The target is a cold shock domain-containing protein from Rhodococcus: MTSRGVVRLWHREDGWGVLECAETPGGCWVHFSEVEVPGFRALDPGQQVDFEWQRSSGLVEGLVFVASQVRPVSAD

The starting binder is a nanobody (VHH): EVQLVESGGGLVQPGGSLTLSCAASGFTVSGQASAWYRQAPGKKRELVAGIDSKGGPQYMDSVKGRFTISRDNAKNSVYLQMNSLRAEDTAVYYCATLLRRDGLVREVWGQGTLVTVSS

Backbone model:
């Protein structure tokens, strides 16, 4: 399920962050390996992204939503 | 039952090398993202290197050029080759995989393997 959100925060030394999206209330956890950018996989707070999400089978950093295929929104 | 088991840790002199292994059972690492983390005494756990579902690696600046992450799908294992080791690399090293199965996601963690770099 593809959603659009905004990066709330990114922990560069831990390789994860949180996305804000109305479809994932409370926040959606994103691992660096799911960030689809060239080069070093990281995001910046305030960045707009398209992403898929799933429920986790447990809490991940206190969150129940986990992102995949996270793609920055291009200025087309 | 899903499990990750790290091995290959030990005592090594500065400048030495070690290869860490992370063997998976109960699931396959093919198509899953994996990463190595480490935790030194009294410090928070930190990312060392990651490998995405398609095999693309990335490294934190502190280890770039010295460490290499890889995945061997035939052996269902993830590896961390550590070269030019320094005292500050001393830590318990953990392997983790972000497992996507049956419409759910879970983190699978190993128990850790100790690496000590000391003269």
């Amino acid at each position: 399920m593809t959603s659009r959100g905004v990066v709330r925060l990114w922990h560069r030394e831990d390789g994860w962050g949180v996305l804000e999206c109305a479809e994932t209330p409370g926040g959606c956890w994103v691992h660096f390996s799911e960030v689809e950018v060239p080069g070093f996989r990281a995001l910046d707070p305030g960045q707009q992204v398209d992403f898929e999400w799933q429920r986790s089978s447990g809490l991940v950093e206190g969150l129940v939503f986990v992102a995949s295929q996270v793609r920055p929104v291009s200025a087309d | 039952e899903v499990q990750l088991v790290e091995s290959g840790g030990g005592l090594v002199q500065p400048g030495g090398s070690l290869t860490l292994s992370c063997a998976a059972s109960g699931f396959t690492v093919s198509g899953q993202a994996s990463a190595w983390y480490r935790q030194a005494p009294g410090k928070k756990r930190e990312l060392v290197a990651g490998i995405d579902s398609k095999g693309g690696p990335q490294y934190m600046d502190s280890v770039k050029g010295r460490f290499t992450i890889s995945r061997d799908n035939a052996k269902n294992s993830v590896y961390l080759q550590m070269n030019s080791l320094r005292a500050e690399d001393t830590a318990v090293y953990y392997c983790a995989t972000l497992l996507r199965r049956d419409g759910l996601v879970r983190e699978v963690w190993g128990q850790g393997t100790l690496v000590t770099v000391s003269s």

The site combines an aromatic patch (target Trp29, His31, Phe32 and Phe40), nearby charges (target Glu34 and Arg41), and a strand and loop running from target Gln54 to Ser57. The binder's CDR2 meets Phe32 and Arg41, while CDR3 reaches Trp29, Glu34 and the strand and loop. Numbering is sequential along each chain and follows no antibody scheme. All structures and effects are computed, and none is measured in the laboratory.

When p.Gln58Phe is introduced into the starting design, the first incumbent, predicted binding is weakened. In CDR2, Gln58 lies against target Phe32, Phe40 and Arg41 and hydrogen-bonds to the Arg41 backbone. The variant cannot be placed reliably, perhaps because a phenyl ring cannot supply that bond.

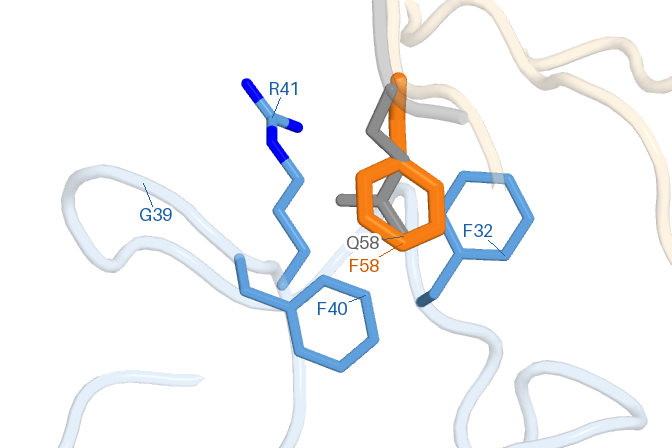
Substitution p.Gln58Phe, with the old side chain gray, the new one orange, and target Phe32, Phe40 and Arg41 blue. Only one of the repeated predictions is pictured each time, with dashes for its possible hydrogen bonds; some don't hold up in repeat predictions, and the text doesn't count them.

The binder is next modified through p.Val105Trp, and its predicted affinity falls. Val105 in CDR3 rests on target Gln54 and Val66 and pairs its backbone with target Arg55 and Ser57. The binding mode becomes uncertain, suggesting that an indole is too bulky here.

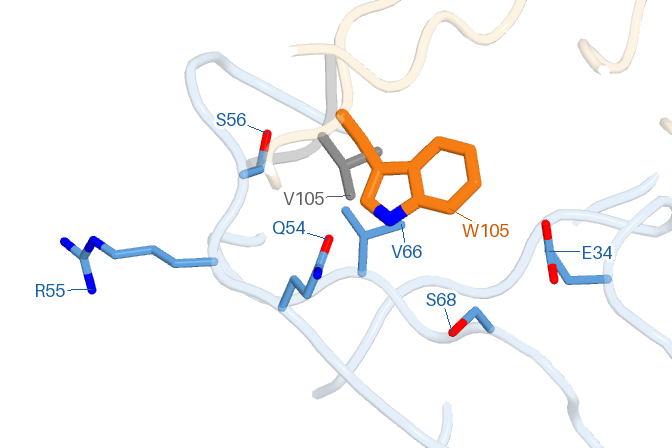
Substitution p.Val105Trp beside target Gln54, Arg55 and Val66.

With p.Gly103Pro, computed binding goes up sharply. Gly103 in CDR3 only grazes target Gln54 and Arg55, whereas proline makes a main-chain hydrogen bond with target Ser57. Binder Val105 trades its bond to Ser57 for one to target Ser56. Proline plausibly stiffens the loop in a complementary shape, and this variant becomes the incumbent.

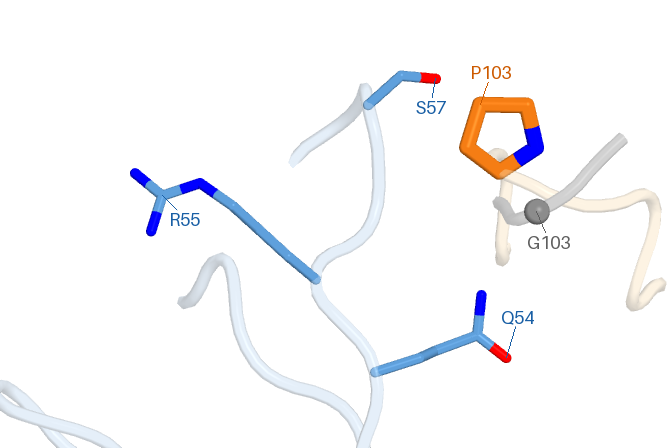
Substitution p.Gly103Pro near target Gln54, Arg55 and Ser57, with the old binder laid onto the new pose.

When p.Glu107Gly enters the incumbent, modelled binding is greatly weakened. Glu107 in CDR3 leans on target Trp29 but sits near the like charge of target Glu61. Glycine removes that repulsion, yet no dependable complex emerges, possibly because losing the side chain loosens the loop.

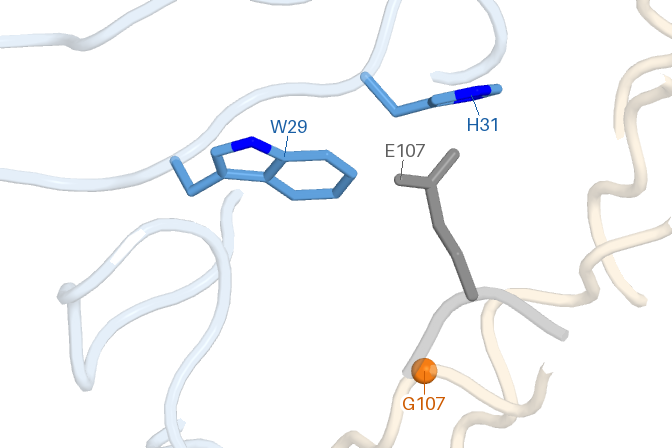
Substitution p.Glu107Gly beside target Trp29 and His31.

Through p.Ala33His + p.Asp52Trp + p.Glu107Val, expected affinity falls steeply. In the incumbent, CDR1 Ala33 brushes target His31 and Ser33, CDR2 Asp52 forms a salt bridge with target Arg41, and Glu107 contacts target Trp29. The variant's placement is unresolved, and this step cannot apportion the loss.

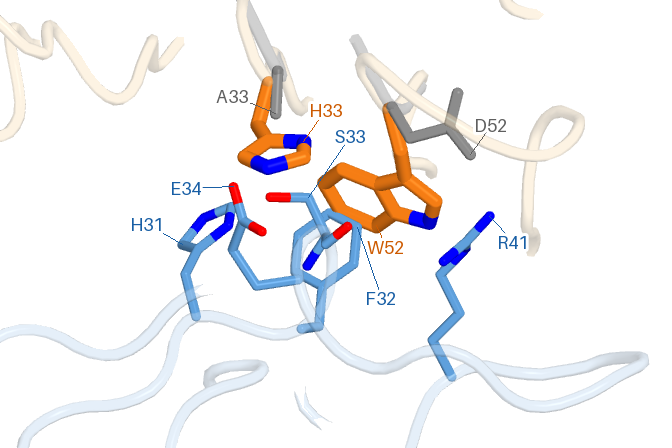
Substitutions p.Asp52Trp and p.Ala33His near target His31, Ser33 and Arg41, laid onto the earlier pose.

With p.Ala33Leu, predicted binding goes down sharply. Alanine makes only marginal contact with target His31 and Ser33, but the leucine variant has no trustworthy fit. Light contact probably does not mean spare room here.

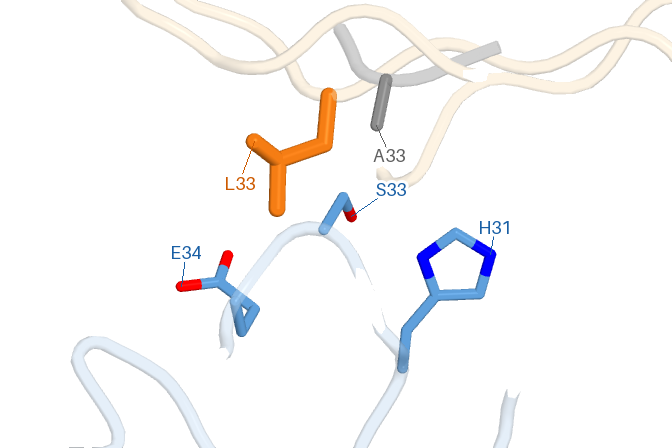
Substitution p.Ala33Leu beside target His31, Ser33 and Glu34.

When p.Gln58Gly is introduced, computed binding is much weakened. Glycine has no side chain to cover target Phe32 and Phe40 or reach the Arg41 backbone, and the pose is in doubt. Since phenylalanine also loses, glutamine's combination of length and a polar tip appears to matter.

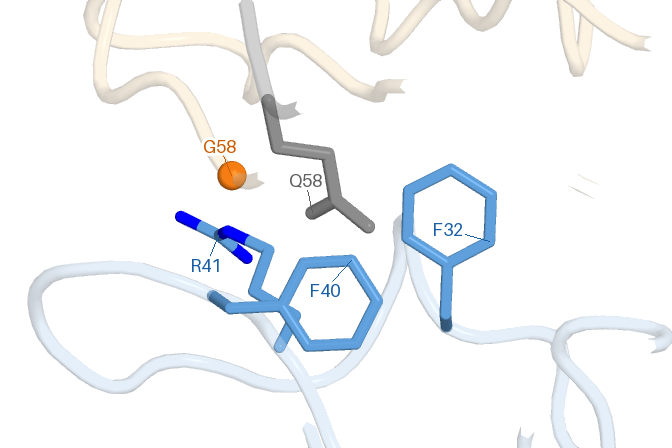
Substitution p.Gln58Gly facing target Phe32, Phe40 and Arg41.

CDR3 is modified through p.Arg100Lys + p.Leu104Phe + p.Val105Phe, and predicted affinity falls. Arg100 forms a salt bridge with target Glu34 and hydrogen bonds with target Gln54 and the Ala67 backbone; lysine keeps none here. Position 104 stays peripheral, while Phe105 still meets target Gln54 and Val66 but loses Ser56. New contacts, including a salt bridge from binder Arg45 to target Asp14, apparently do not compensate.

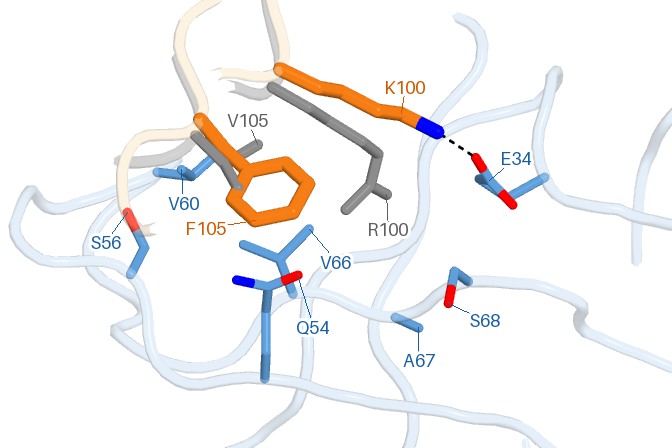
Substitutions p.Val105Phe and p.Arg100Lys among target Glu34, Gln54, Ser56 and Val66.

With p.Lys54Tyr + p.Arg101Gln + p.Pro103Gly, modelled binding drops greatly. Binder Lys54 (CDR2) and Arg101 (CDR3) have no lasting target contact, whereas Pro103 bonds to target Ser57. No reliable arrangement is found. Reverting the proline is a likely contributor, given its earlier effect alone.

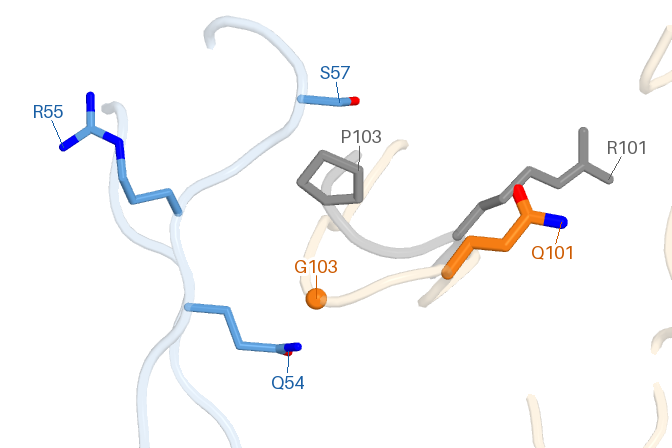
Substitutions p.Pro103Gly and p.Arg101Gln near target Gln54, Arg55 and Ser57.

When p.Asp52Trp is introduced alone, predicted binding is severely weakened. A bulky neutral ring cannot replace the salt bridge to target Arg41, and the binder's position becomes uncertain. This substitution could by itself account for the loss in the earlier combination containing it.

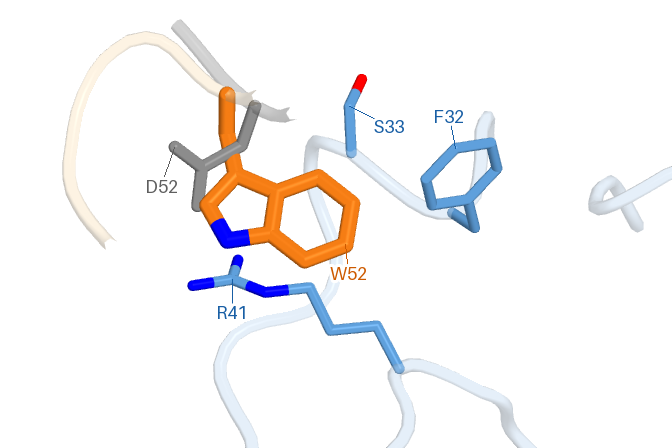
Substitution p.Asp52Trp beside target Phe32, Ser33 and Arg41.

Through p.Asp102Thr, computed affinity falls steeply. Asp102 in CDR3 only skims target Gln54, and threonine makes no persistent contact, while framework Leu47 gains contact with target Asp14. These small changes do not explain so large a loss.

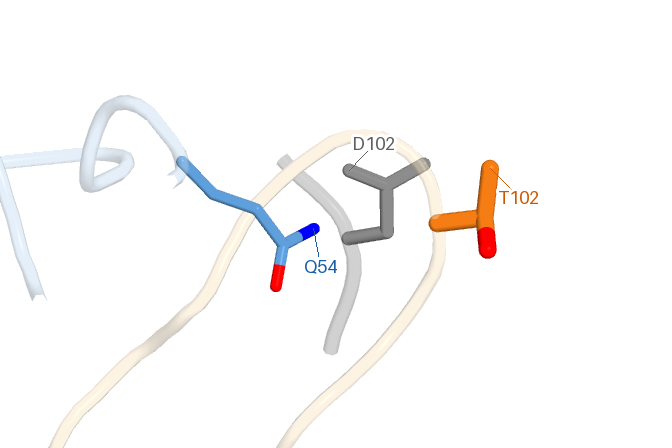
Substitution p.Asp102Thr near target Gln54.

With p.Gly55Asp, predicted binding goes up. Neither residue at this CDR2 position steadily engages the target, so the contacts offer no explanation, although longer-range attraction to target Arg41 is conceivable. Asp55 joins Pro103 in the incumbent.

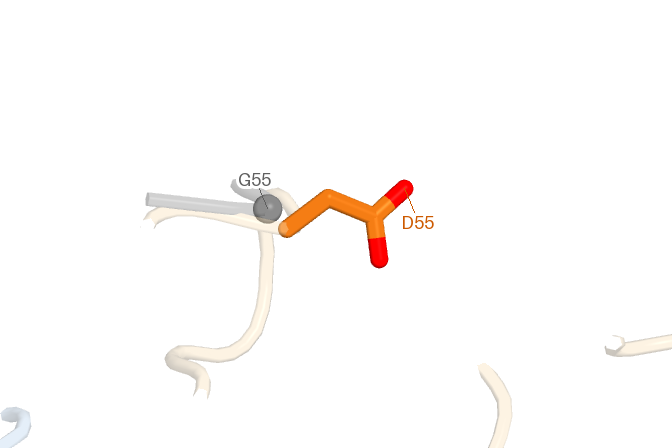
Substitution p.Gly55Asp, with no target residue close enough to be drawn.

When p.Asp52Gln + p.Leu98Asn + p.Arg100Leu is introduced, expected binding is greatly weakened. The step removes the charges paired with target Arg41 and Glu34, and puts a polar amide where CDR3 Leu98 covers target Trp29 and His31. The complex is poorly defined, and any of these changes may contribute.

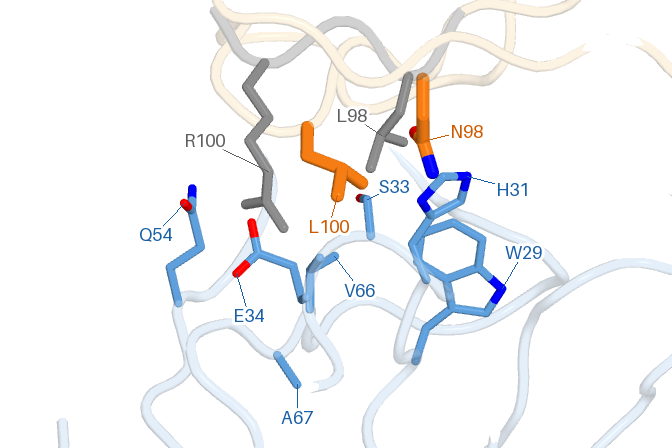
Substitutions p.Arg100Leu and p.Leu98Asn near target Trp29, His31 and Glu34, laid onto the earlier pose.

The binder is modified through p.Asp52Thr, and its modelled affinity falls. Threonine keeps contact with target Ser33 but loses Arg41. New salt bridges join binder Asp55 to target Arg41 and binder Lys54 to target Glu34, which may cushion the loss.

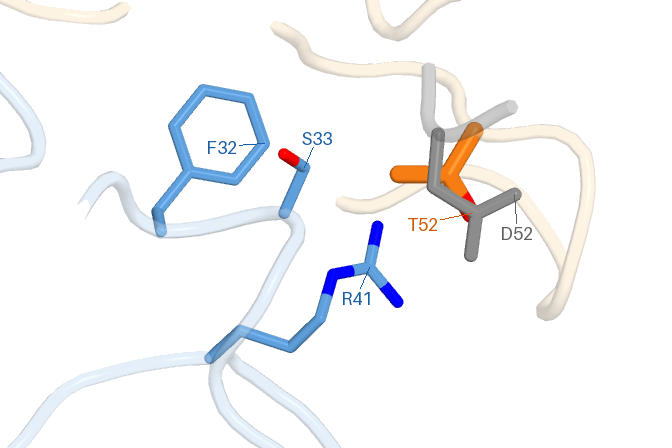
Substitution p.Asp52Thr beside target Phe32, Ser33 and Arg41.

With p.Gly50Leu, computed binding goes down sharply. Gly50 in CDR2 lies just within reach of target Phe32. The variant finds no convincing fit, probably because leucine takes space that the ring needs.

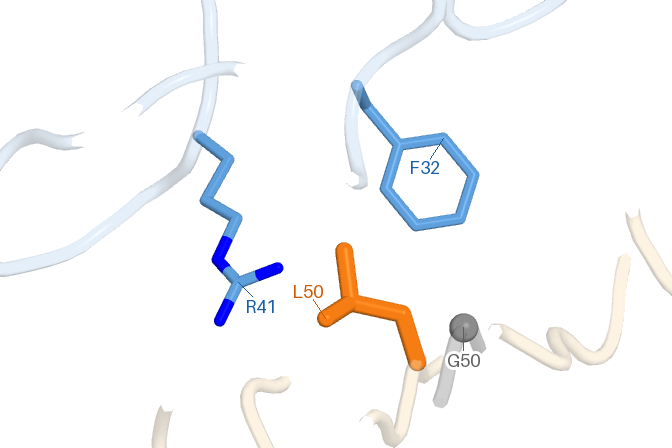
Substitution p.Gly50Leu facing target Phe32 and Arg41.

When p.Gly50Ala + p.Val105Ile + p.Glu107Arg enters the incumbent, predicted binding is much weakened. The substitutions respectively add bulk beside target Phe32, against target Ser56 and Val66, and next to target Trp29. Crowding is plausible, but the geometry is uncertain and no substitution is isolated.

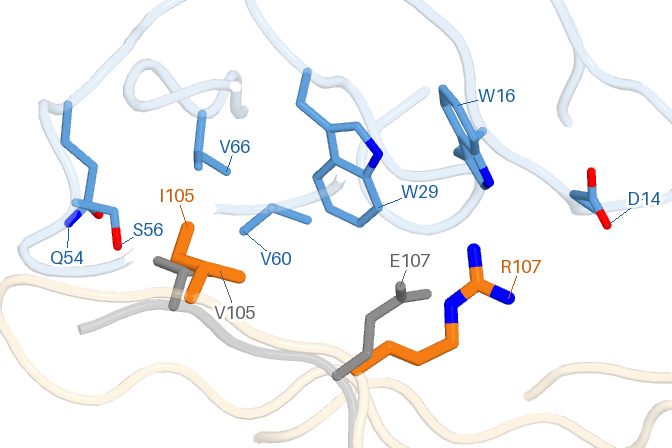
Substitutions p.Val105Ile and p.Glu107Arg near target Trp29, Ser56 and Val66, laid onto the earlier pose.

Through p.Ala35Thr + p.Asp52Trp + p.Tyr59Ile, expected affinity falls steeply. Ala35 in CDR1 sits against target Phe32, and Tyr59 in CDR2 brushes target Phe40. The variant cannot be positioned with confidence, but Trp52 alone has that effect, so little is learned about the other substitutions.

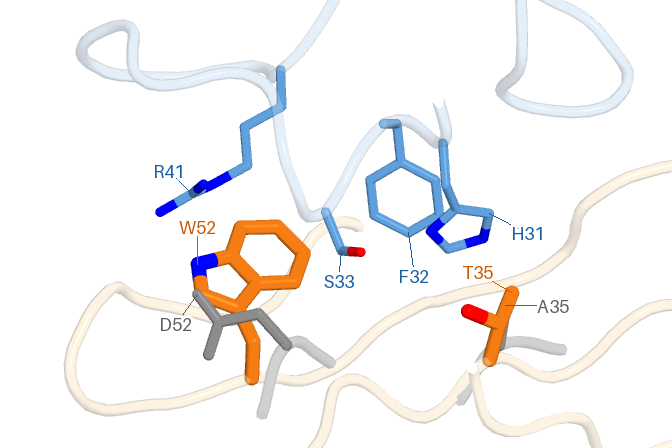
Substitutions p.Asp52Trp and p.Ala35Thr beside target Phe32, Ser33 and Arg41.

With p.Gly56Glu + p.Arg100Lys + p.Glu107Gln, predicted binding goes up. Glu56 in CDR2 lightly touches target Arg41. Lys100 here keeps the salt bridge to target Glu34, though not the bond to target Ala67. Gln107 only grazes target Trp29 and His31 but removes the like charge near target Glu61. Better charge matching may explain the gain, although binder Glu46 now approaches target Glu13. The substitutions are carried forward together, their separate effects unknown.

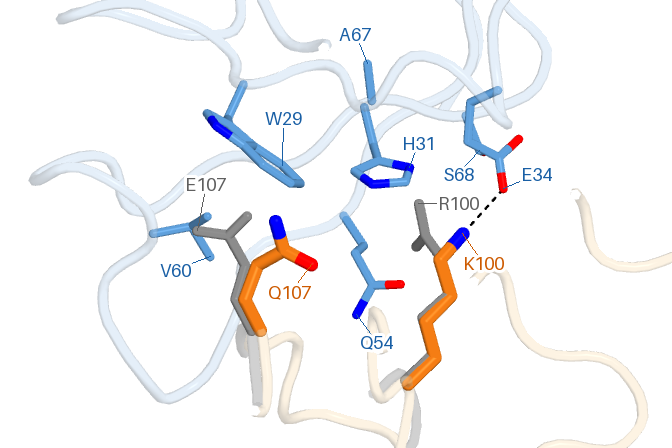
Substitutions p.Arg100Lys and p.Glu107Gln among target Trp29, His31 and Glu34.

When p.Ser34Met + p.Glu56Leu + p.Pro103Lys is introduced, modelled binding is greatly weakened. Binder positions 34 (CDR1) and 56 lose their faint contacts with target Phe32 and Arg41, respectively, and binder Asp52 parts from target Ser33. Lys103 keeps the backbone bond to target Ser57 but no longer nestles against it. Lost rigidity and lost negative charge may both contribute.

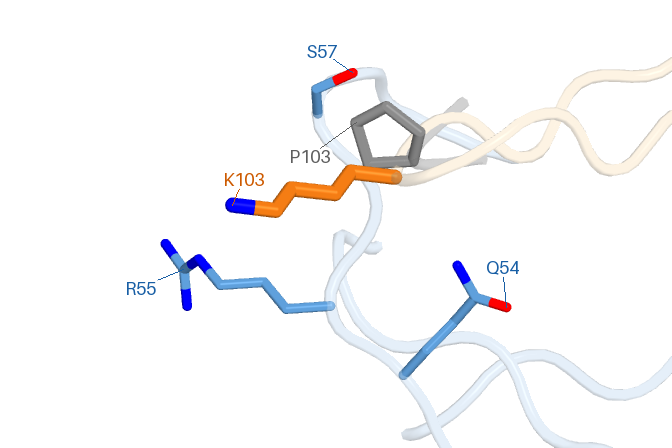
Substitution p.Pro103Lys near target Gln54, Arg55 and Ser57.

The best design overall carries p.Gly55Asp + p.Gly56Glu + p.Arg100Lys + p.Gly103Pro + p.Glu107Gln. Its interface is modelled with confidence, and it is predicted to bind far better than the start.

Its sequence is: EVQLVESGGGLVQPGGSLTLSCAASGFTVSGQASAWYRQAPGKKRELVAGIDSKDEPQYMDSVKGRFTISRDNAKNSVYLQMNSLRAEDTAVYYCATLLKRDPLVRQVWGQGTLVTVSS

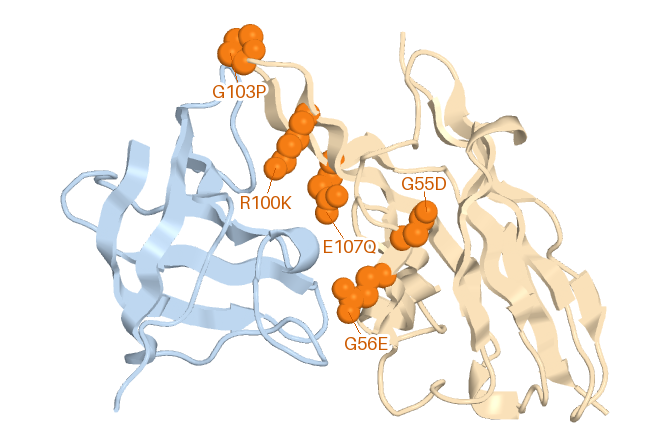
The final complex, with the target pale blue, the binder pale orange and the side chains that differ from the start as orange spheres.

Around target Phe32 and Arg41, the predictions favor a binder with Asp52 for the salt bridge and Gln58 for both packing and a hydrogen bond. Further acidic residues nearby appear welcome, at position 55 and, less certainly, 56. Small residues are preferred at binder positions 33 and 50, and Ala35 remains against target Phe32.

In CDR3, the predictions favor Pro103 against target Ser57, a compact Val105 against target Ser56 and Val66, and retention of Asp102 despite its sparse contact. The best design also has hydrophobic Leu98 over target Trp29 and His31, a positive residue at 100 facing target Glu34, and neutral Gln107, although these choices are tested only in combination. The changes to avoid are added bulk at binder positions 33, 50, 52 and 105, loss of the charge at 52, and glycine at 58, 103 or 107.